# Exploring a minibinder for A-type ATP synthase subunit E

Our target is subunit E of the A-type ATP synthase from Methanomicrobiales.

Target sequence: MGLEKLVKDIREKAKAEAEKLHAEAKADSDLILAAAGKRSDAIKLTAEEEVTKQASHIVSQEVAAANLLVKRELLNTQKALLDLVYENTRKEIAALPESFHKDAIRKLLSEAKKEIPAGTIFCNARDLAAAKALVAEAEFGKFKVGTPVDIDGGIIIEGEGAALQIDYSYRTFLAKVWESGLKDASDILFG

Starting binder: RSLAEMSDEEFVRFVRRAFNDDPERLSRRIIAGAAARYRSPDGGSPRLARRVLIALFVRELARQ

Structure prediction before any mutation:
């Protein structure tokens, strides 16, 4: 029975070598798959990080653009409200009693006389009768009333020979007040 | 009372009297109007802004 034991030993050695080769091939295959999986995971992680960075940048840009649009619309609305306040102020000044406009022309002519002692005054059609009455007074006897001009109120004074002119129209004073008072009006409206 | 709280007739009378007699009265009411805005929860108004501008305009005329 020595020959049967020898054949069995050869078969067991061959089976063990085959099992070893199969185990090594599986181990090599598992290493290749594991390395491929690690590279796949790294590619996915890098791609996810890049997408996240790009998405964050796009969102930041869109938020900034939206904030600029909101700011622009706010400023346009504020300008429209200020323009309306200005125009309604002009209307309310014009609606003051005729006695106020006469008193204003008297004050302005009195001040202008210090620099232009004689000449022609120009006012709007509303104030023409008041201006004529004022220049009929002895104090203003060196002045004449010209043809009405398109101003909101007050007077434009022209010296003899048109050498000197003073613009005491309401537009002049309201423009000065608007320049210095725009902050106050804006603070009252929007503050 | 603030500039915004006057009736139209009170406001006209006030600015005429201040123009002829004492333009610095306008300065006090402009300051008081600004202070009333800080005390009022709903202080901002086109009426107050308009009347402040009219008061400043009348004062500028009177200071000539």
């Amino acid at each position: 029975m020595g020959l049967e034991k020898l054949v069995k030993d050869i078969r067991e050695k061959a089976k063990a070598e085959a099992e070893k080769l199969h185990a090594e091939a599986k181990a090599d295959s598992d290493l290749i798959l594991a390395a491929a999986g690690k590279r796949s995971d790294a590619i996915k992680l890098t791609a996810e990080e890049e997408v996240t960075k790009q998405a964050s940048h796009i969102v930041s840009q869109e938020v900034a653009a939206a904030n600029l649009l909101v700011k622009r619309e706010l400023l346009n609305t504020q300008k429209a409200l200020l323009d309306l306040v200005y125009e309604n102020t002009r209307k309310e000044i014009a609606a003051l009693p005729e006695s106020f406009h006469k008193d204003a022309i008297r004050k302005l002519l009195s001040e202008a006389k210090k620099e232009i002692p004689a000449g022609t005054i120009f006012c709007n059609a509303r104030d023409l009768a008041a201006a004529k009455a004022l220049v009929a007074e002895a104090e203003f006897g060196k002045f004449k009333v010209g043809t009405p001009v398109d101003i909101d109120g007050g007077i434009i004074i022209e010296g003899e020979g048109a050498a000197l002119q003073i613009d005491y129209s309401y537009r002049t004073f309201l423009a000065k007040v608007w320049e210095s008072g725009l902050k106050d009006a804006s603070d009252i409206l929007f503050g | 009372r603030s500039l915004a709280e006057m009736s139209d007739e009170e406001f006209v009378r006030f600015v005429r009297r201040a123009f002829n007699d004492d333009p610095e009265r306008l300065s006090r009411r402009i300051i008081a109007g600004a202070a009333a805005r800080y005390r009022s929860p709903d202080g901002g108004s086109p009426r107050l802004a308009r009347r402040v501008l009219i008061a400043l305009f009348v004062r500028e005329l009177a200071r000539q």

Every structure and outcome we discuss is a computer prediction, not a laboratory measurement.

## Arginine at 57

If the binder is given arginine in place of Phe57, it is predicted to bind far worse than the starting design, our reference. Phe57, on the binder's third helix, rests against the target's Ile93, Tyr170, Phe173 and Leu174. With arginine, no reliable complex emerges, presumably because this greasy patch cannot accommodate a charge.

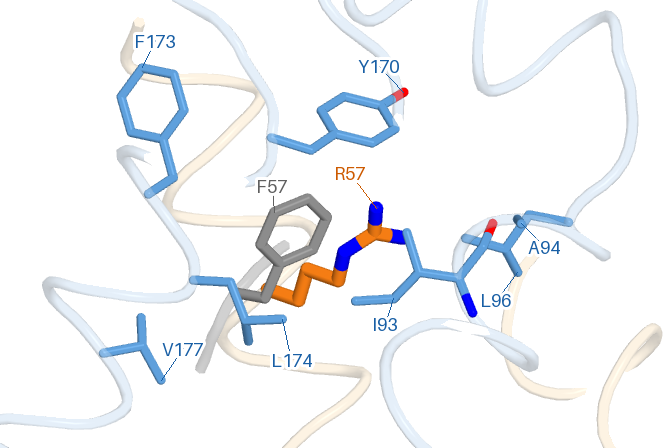
Arginine (orange) in place of Phe57 (gray), overlaid on the reference pose near target Ile93, Tyr170 and Phe173 (blue). Each close-up shows one of several predicted models, with close polar atoms joined by dashes; the discussion ignores those that don't recur across predictions.

## Leucine at 58, aspartate at 60

Were the binder to take on leucine in place of Val58 and aspartate in place of Glu60, we would expect a large loss of binding. Val58 touches the target's Phe100, and Glu60 forms a salt bridge with its Lys176. The variant has no trustworthy pose, so we cannot say whether the bulkier leucine or the shorter acid is responsible.

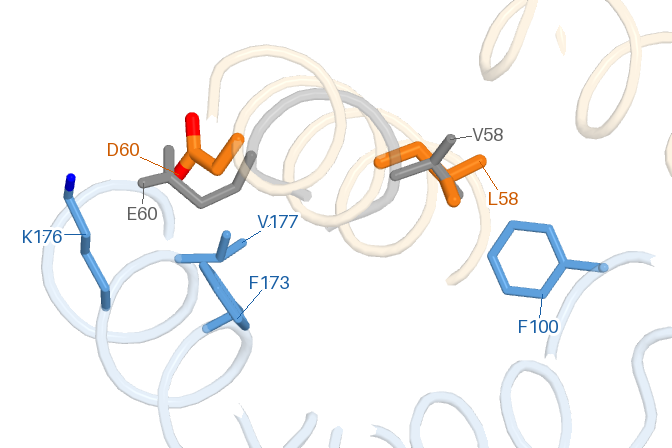
Leucine at 58 and aspartate at 60, with target Phe100 and Lys176.

## Tyrosine at 19, methionine at 56, serine at 57

In silico, with tyrosine in place of Phe19, methionine in place of Leu56 and serine in place of Phe57, affinity falls far below the reference. Phe19, on the first helix, lies against the target's Phe100 and Ala104, and Leu56 against its Val177. The docking becomes uncertain, and losing the Phe57 ring is one plausible cause.

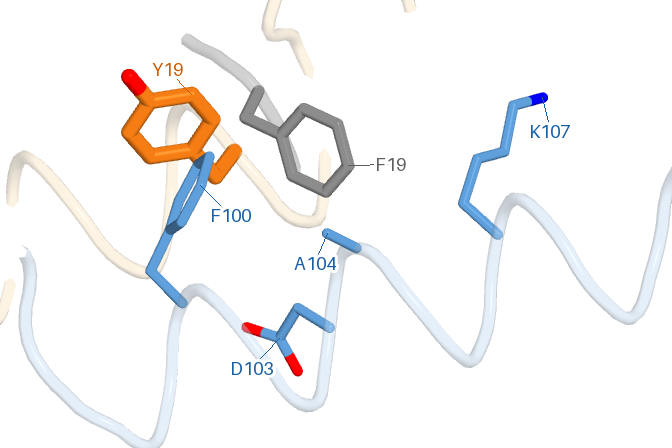
Tyrosine at 19, overlaid on the reference pose near target Phe100 and Ala104.

## Lysine at 45

Lysine in place of Ser45 likely leaves complex formation about the same. Serine, early in the third helix, only grazes the target's Ile188 and Leu189. Lysine reaches Ile188 more fully, apparently to little effect, and we keep the reference.

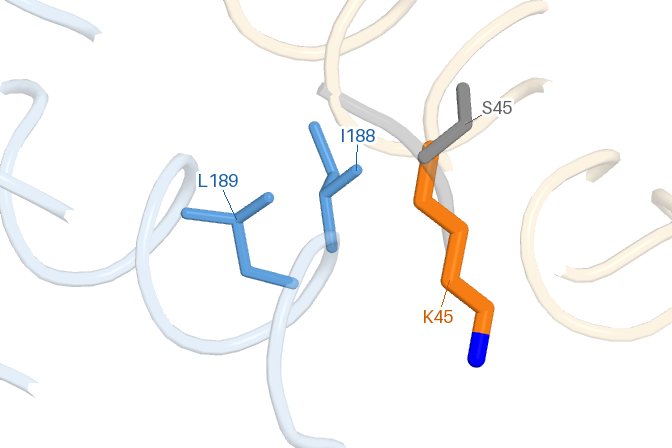
Lysine at 45, with target Ile188 and Leu189.

## Glutamine at 37, leucine at 57

Given glutamine in place of Arg37 and leucine in place of Phe57, the binder is expected to bind far worse. Arg37, on the second helix, hydrogen-bonds to the target's backbone at Asp187 and Ile188. No convincing pose remains. Leucine may be too small to replace the ring, though either mutation could be at fault.

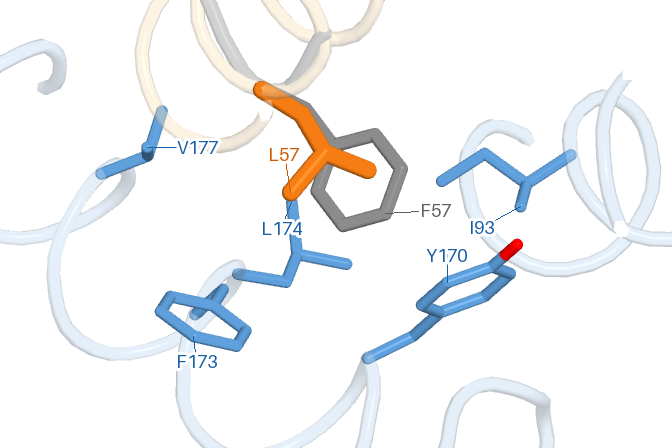
Leucine at 57, with target Ile93, Tyr170, Phe173 and Leu174.

## Threonine at 16

Were the binder to take on threonine in place of Arg16, the predicted result would be improved binding. This first-helix position keeps touching the target's Phe100 but gives up a hydrogen bond to its Ser99, and the binder's Leu61 leaves Phe100. These contacts do not explain the gain. The variant becomes our reference.

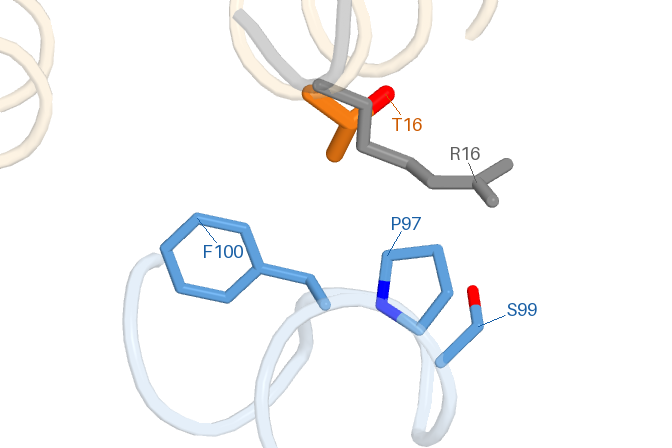
Threonine at 16, with target Ser99 and Phe100.

## Asparagine at 33, glutamate at 50

In silico, with asparagine in place of Gly33 and glutamate in place of Arg50, affinity declines. Asn33 makes no lasting contact. Arg50 pairs with the target's Glu92, whereas Glu50 sets acid beside acid. That repulsion may outweigh its new hydrogen bond to the target's Asn88.

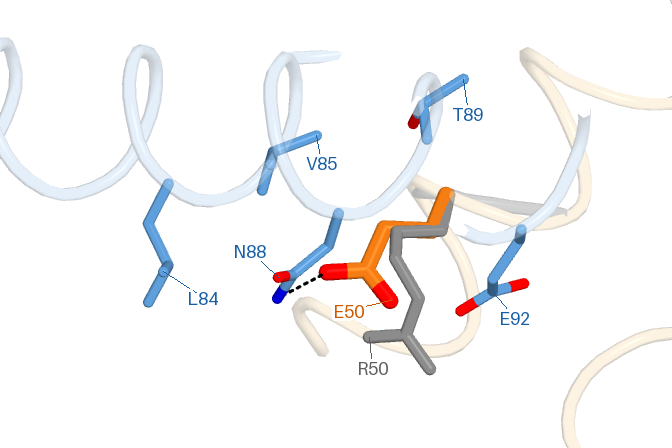
Glutamate at 50, with target Val85, Asn88 and Glu92.

## Aspartate at 16

Aspartate in place of Thr16 likely disfavors complex formation. Threonine's contact with the target's Phe100 disappears, and the new carboxylate sits near the target's Asp103. Like charges probably repel here.

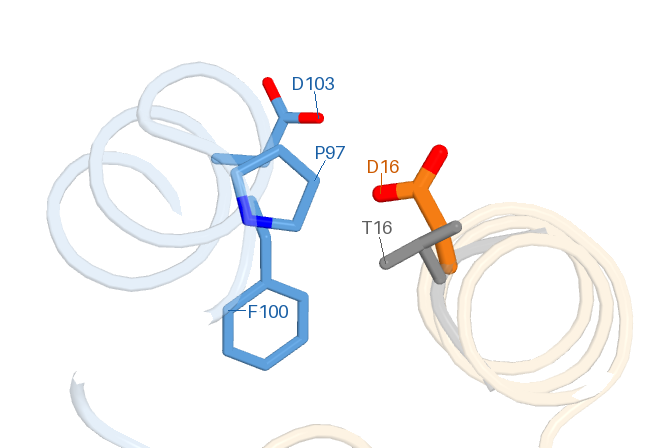
Aspartate at 16, with target Phe100 and Asp103.

## Leucine at 57, lysine at 60

If the binder is given leucine in place of Phe57 and lysine in place of Glu60, it is predicted to bind far worse. There is no dependable pose to inspect. We can suspect both the missing ring and a positive charge where the target's Lys176 had an acidic partner.

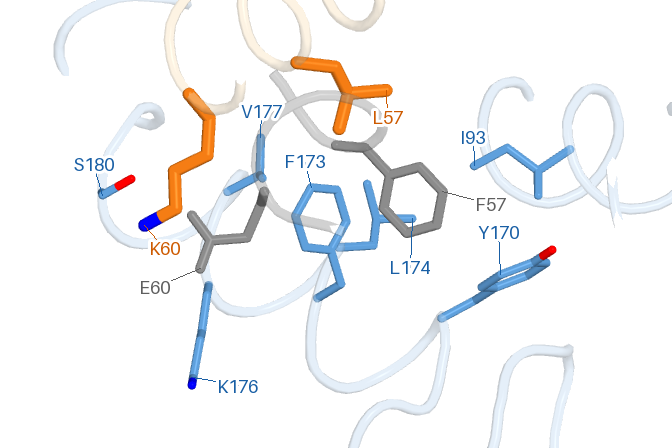
Leucine at 57 and lysine at 60, with target Tyr170, Phe173 and Lys176.

## Alanine at 15, tyrosine at 19, glutamine at 57

With alanine in place of Val15, tyrosine in place of Phe19 and glutamine in place of Phe57, we would expect a severe loss of binding. Val15 only brushes the target's Leu96, while both phenylalanines are well engaged. The binder's placement becomes unreliable, as in every variant so far that lacks Phe57.

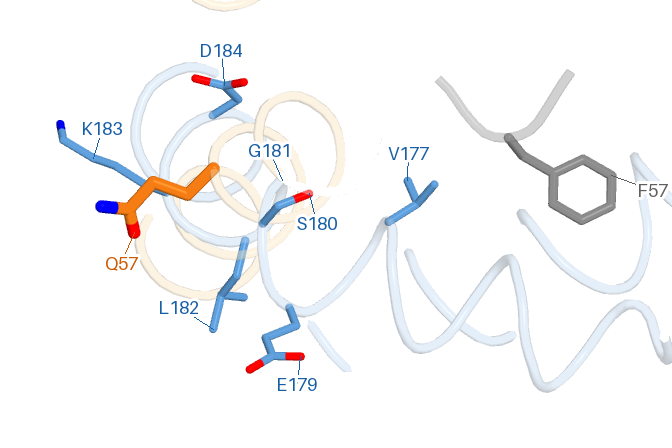
Glutamine at 57, overlaid on the reference pose near target Val177, Ser180 and Gly181.

## Glycine at 50, phenylalanine at 61

In silico, with glycine in place of Arg50 and phenylalanine in place of Leu61, affinity drops far below the reference. Phe61 keeps leucine's target partners, Leu108, Tyr170 and Phe173, and adds Ala104. However, the salt bridges to the target's Glu92 and Lys176 both vanish. Glycine may also loosen the helix.

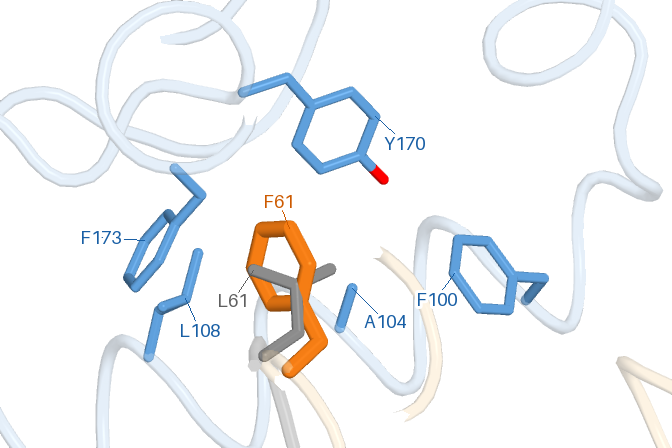
Phenylalanine at 61, with target Ala104, Leu108, Tyr170 and Phe173.

## Methionine at 44, lysine at 51

Methionine in place of Gly44, with lysine in place of Arg51, likely leaves complex formation essentially unaffected. Position 51 hardly engages the target either way. Met44 gains packing and a backbone hydrogen bond with the target's Ile188, but the binder's Pro46, Leu48 and Ala49 lose contacts in that region. It looks like an even trade, and the reference stays.

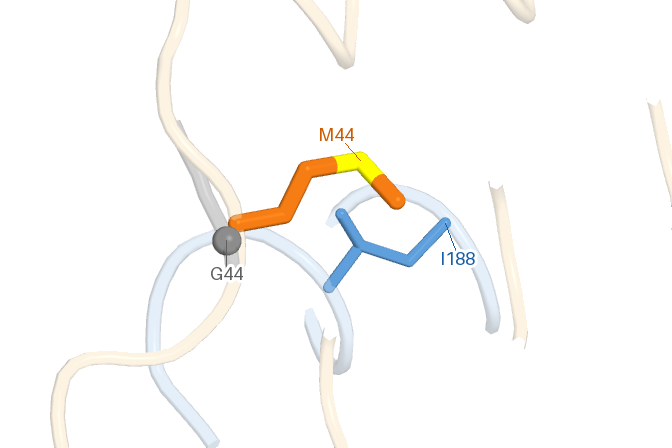
Methionine at 44, with target Ile188.

## Threonine at 48, tyrosine at 53, isoleucine at 60

Given threonine in place of Leu48, tyrosine in place of Leu53 and isoleucine in place of Glu60, the binder is predicted to bind worse. Tyr53 keeps leucine's contact with the target's Trp178 and adds hydrogen bonds to its backbone at Gly181 and Ala185. But Thr48 nearly lets go of the target's Ile188, and Ile60 cannot pair with its Lys176. Those losses may dominate.

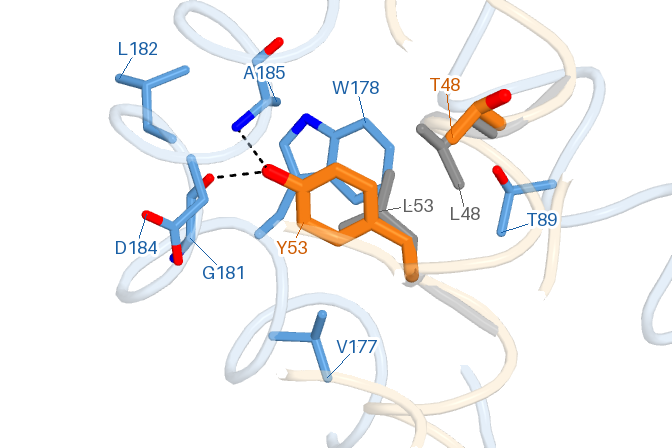
Tyrosine at 53 and threonine at 48, with target Trp178, Gly181 and Ala185.

## Tyrosine at 61, phenylalanine at 64

Were the binder to take on tyrosine in place of Leu61 and phenylalanine in place of Gln64, predicted binding would fall sharply. Tyr61 adds the target's Ala104, and Phe64, at the binder's tail, adds its Glu111 and Tyr168, while the binder's Thr16 leaves Phe100. More contact need not mean better fit: a ring at 61 may crowd the interface.

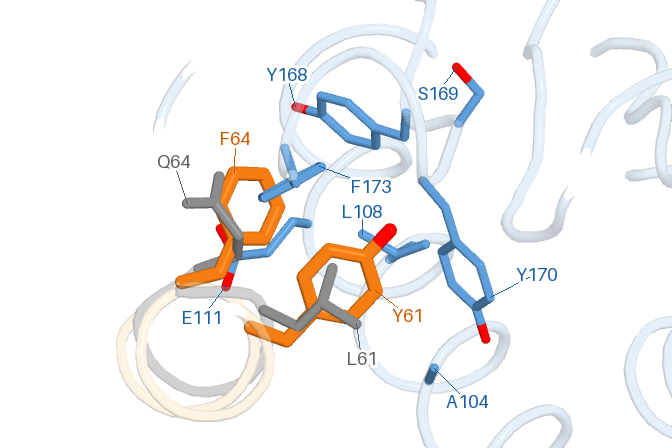
Tyrosine at 61 and phenylalanine at 64, with target Leu108, Tyr168 and Phe173.

## Leucine at 34, lysine at 45

In silico, with leucine in place of Ala34 and lysine in place of Ser45, affinity improves over the reference. Lys45 lies against the target's Ile188 and Leu189, and the binder's Leu61 regains Phe100. Leu34, on the second helix, has no consistent target contact. Since lysine alone changed little in an earlier background, leucine may help indirectly. We carry both forward.

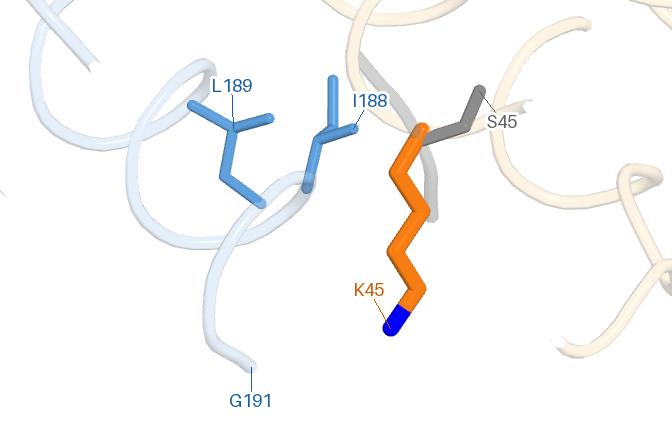
Lysine at 45, with target Ile188 and Leu189.

## Phenylalanine at 49, methionine at 50, alanine at 53

Phenylalanine in place of Ala49, methionine in place of Arg50 and alanine in place of Leu53 likely disfavor complex formation strongly. Phe49 shifts from the target's Ile188 toward its Val85, Trp178 and Leu182. Met50 cannot form the salt bridge to Glu92, and Ala53 scarcely reaches Trp178. The new ring apparently fails to compensate, and may itself disturb the fit.

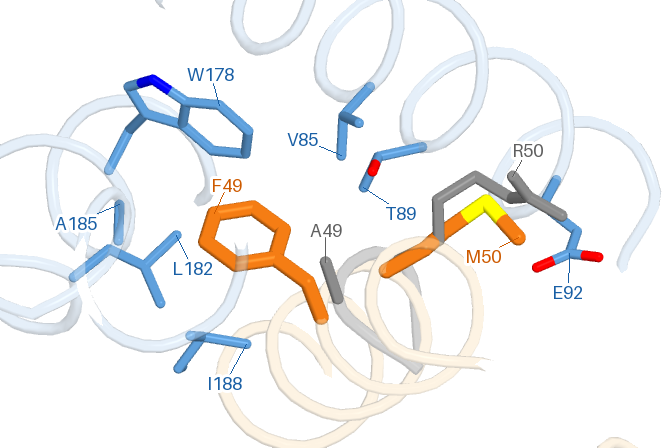
Phenylalanine at 49 and methionine at 50, with target Val85, Glu92 and Trp178.

## Arginine at 19, valine at 28

If the binder is given arginine in place of Phe19 and valine in place of Arg28, it is expected to bind far worse. Arg19 gains a salt bridge to the target's Asp103 but loses its Ala104 and Lys107. Val28, on the second helix, gives up a salt bridge to the target's Asp184. The new charge pair seems a poor exchange for these losses.

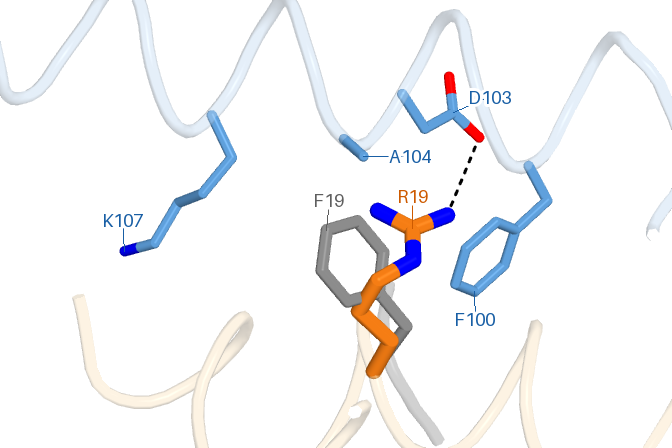
Arginine at 19, with target Phe100, Asp103, Ala104 and Lys107.

## Arginine at 20, methionine at 56, alanine at 58

With arginine in place of Asn20, methionine in place of Leu56 and alanine in place of Val58, the expected result is improved binding. Arg20 loses asparagine's hydrogen bond to the target's Asp103, while Met56 keeps the target's Val177 and adds its Asp184. Ala58 still touches the target's Phe100, which the binder's Phe57 now reaches too, perhaps because alanine leaves room. We cannot divide the credit, and all three mutations are kept.

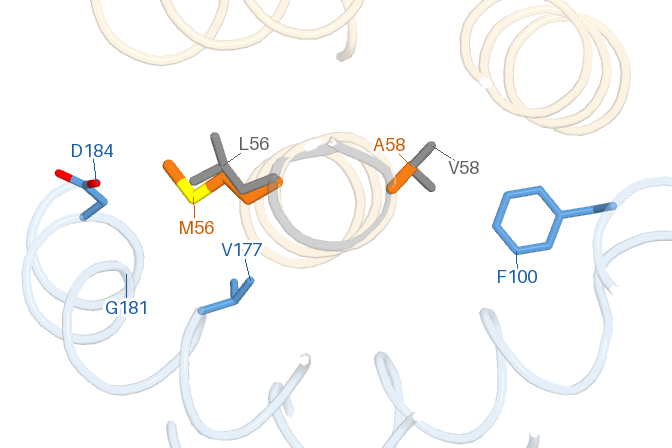
Methionine at 56 and alanine at 58, with target Phe100, Val177 and Asp184.

## What this target wants

That last variant is the best overall, predicted to bind far better than the start, with a confidently modelled interface. It carries Thr16, Arg20, Leu34, Lys45, Met56 and Ala58, and here Leu34 does contact the target's Asp184 and Ile188.

Final binder: RSLAEMSDEEFVRFVTRAFRDDPERLSRRIIAGLAARYRSPDGGKPRLARRVLIAMFARELARQ

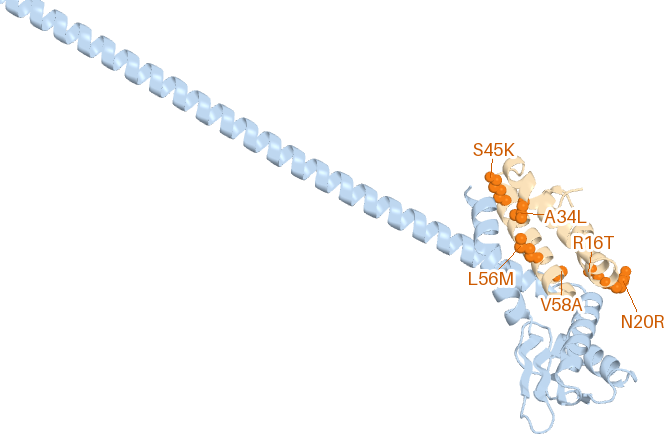
The final complex, with the target pale blue, the binder pale orange and the mutated side chains as orange spheres.

The predictions favor a hydrophobic face on the binder's third helix. Phenylalanine at 57 sits against the target's Ile93, Phe100, Tyr170, Phe173 and Leu174, flanked by leucines at 53 and 61, methionine at 56 and a small alanine at 58. Phe19 covers the target's Phe100 and Ala104, while Leu48, Ala49, Val52 and the long side chains at 34, 37 and 45 gather around its Ile188.

At the edges, they favor arginine at 50 opposite the target's Glu92, glutamate at 60 beside its Lys176, and a small, neutral threonine at 16. They argue against replacing Phe57, putting rings at 61, or placing acids at 16 or 50 near the target's own acids. Only the lessons at 16 and 57 have support from single mutations, so we should hold the others more loosely.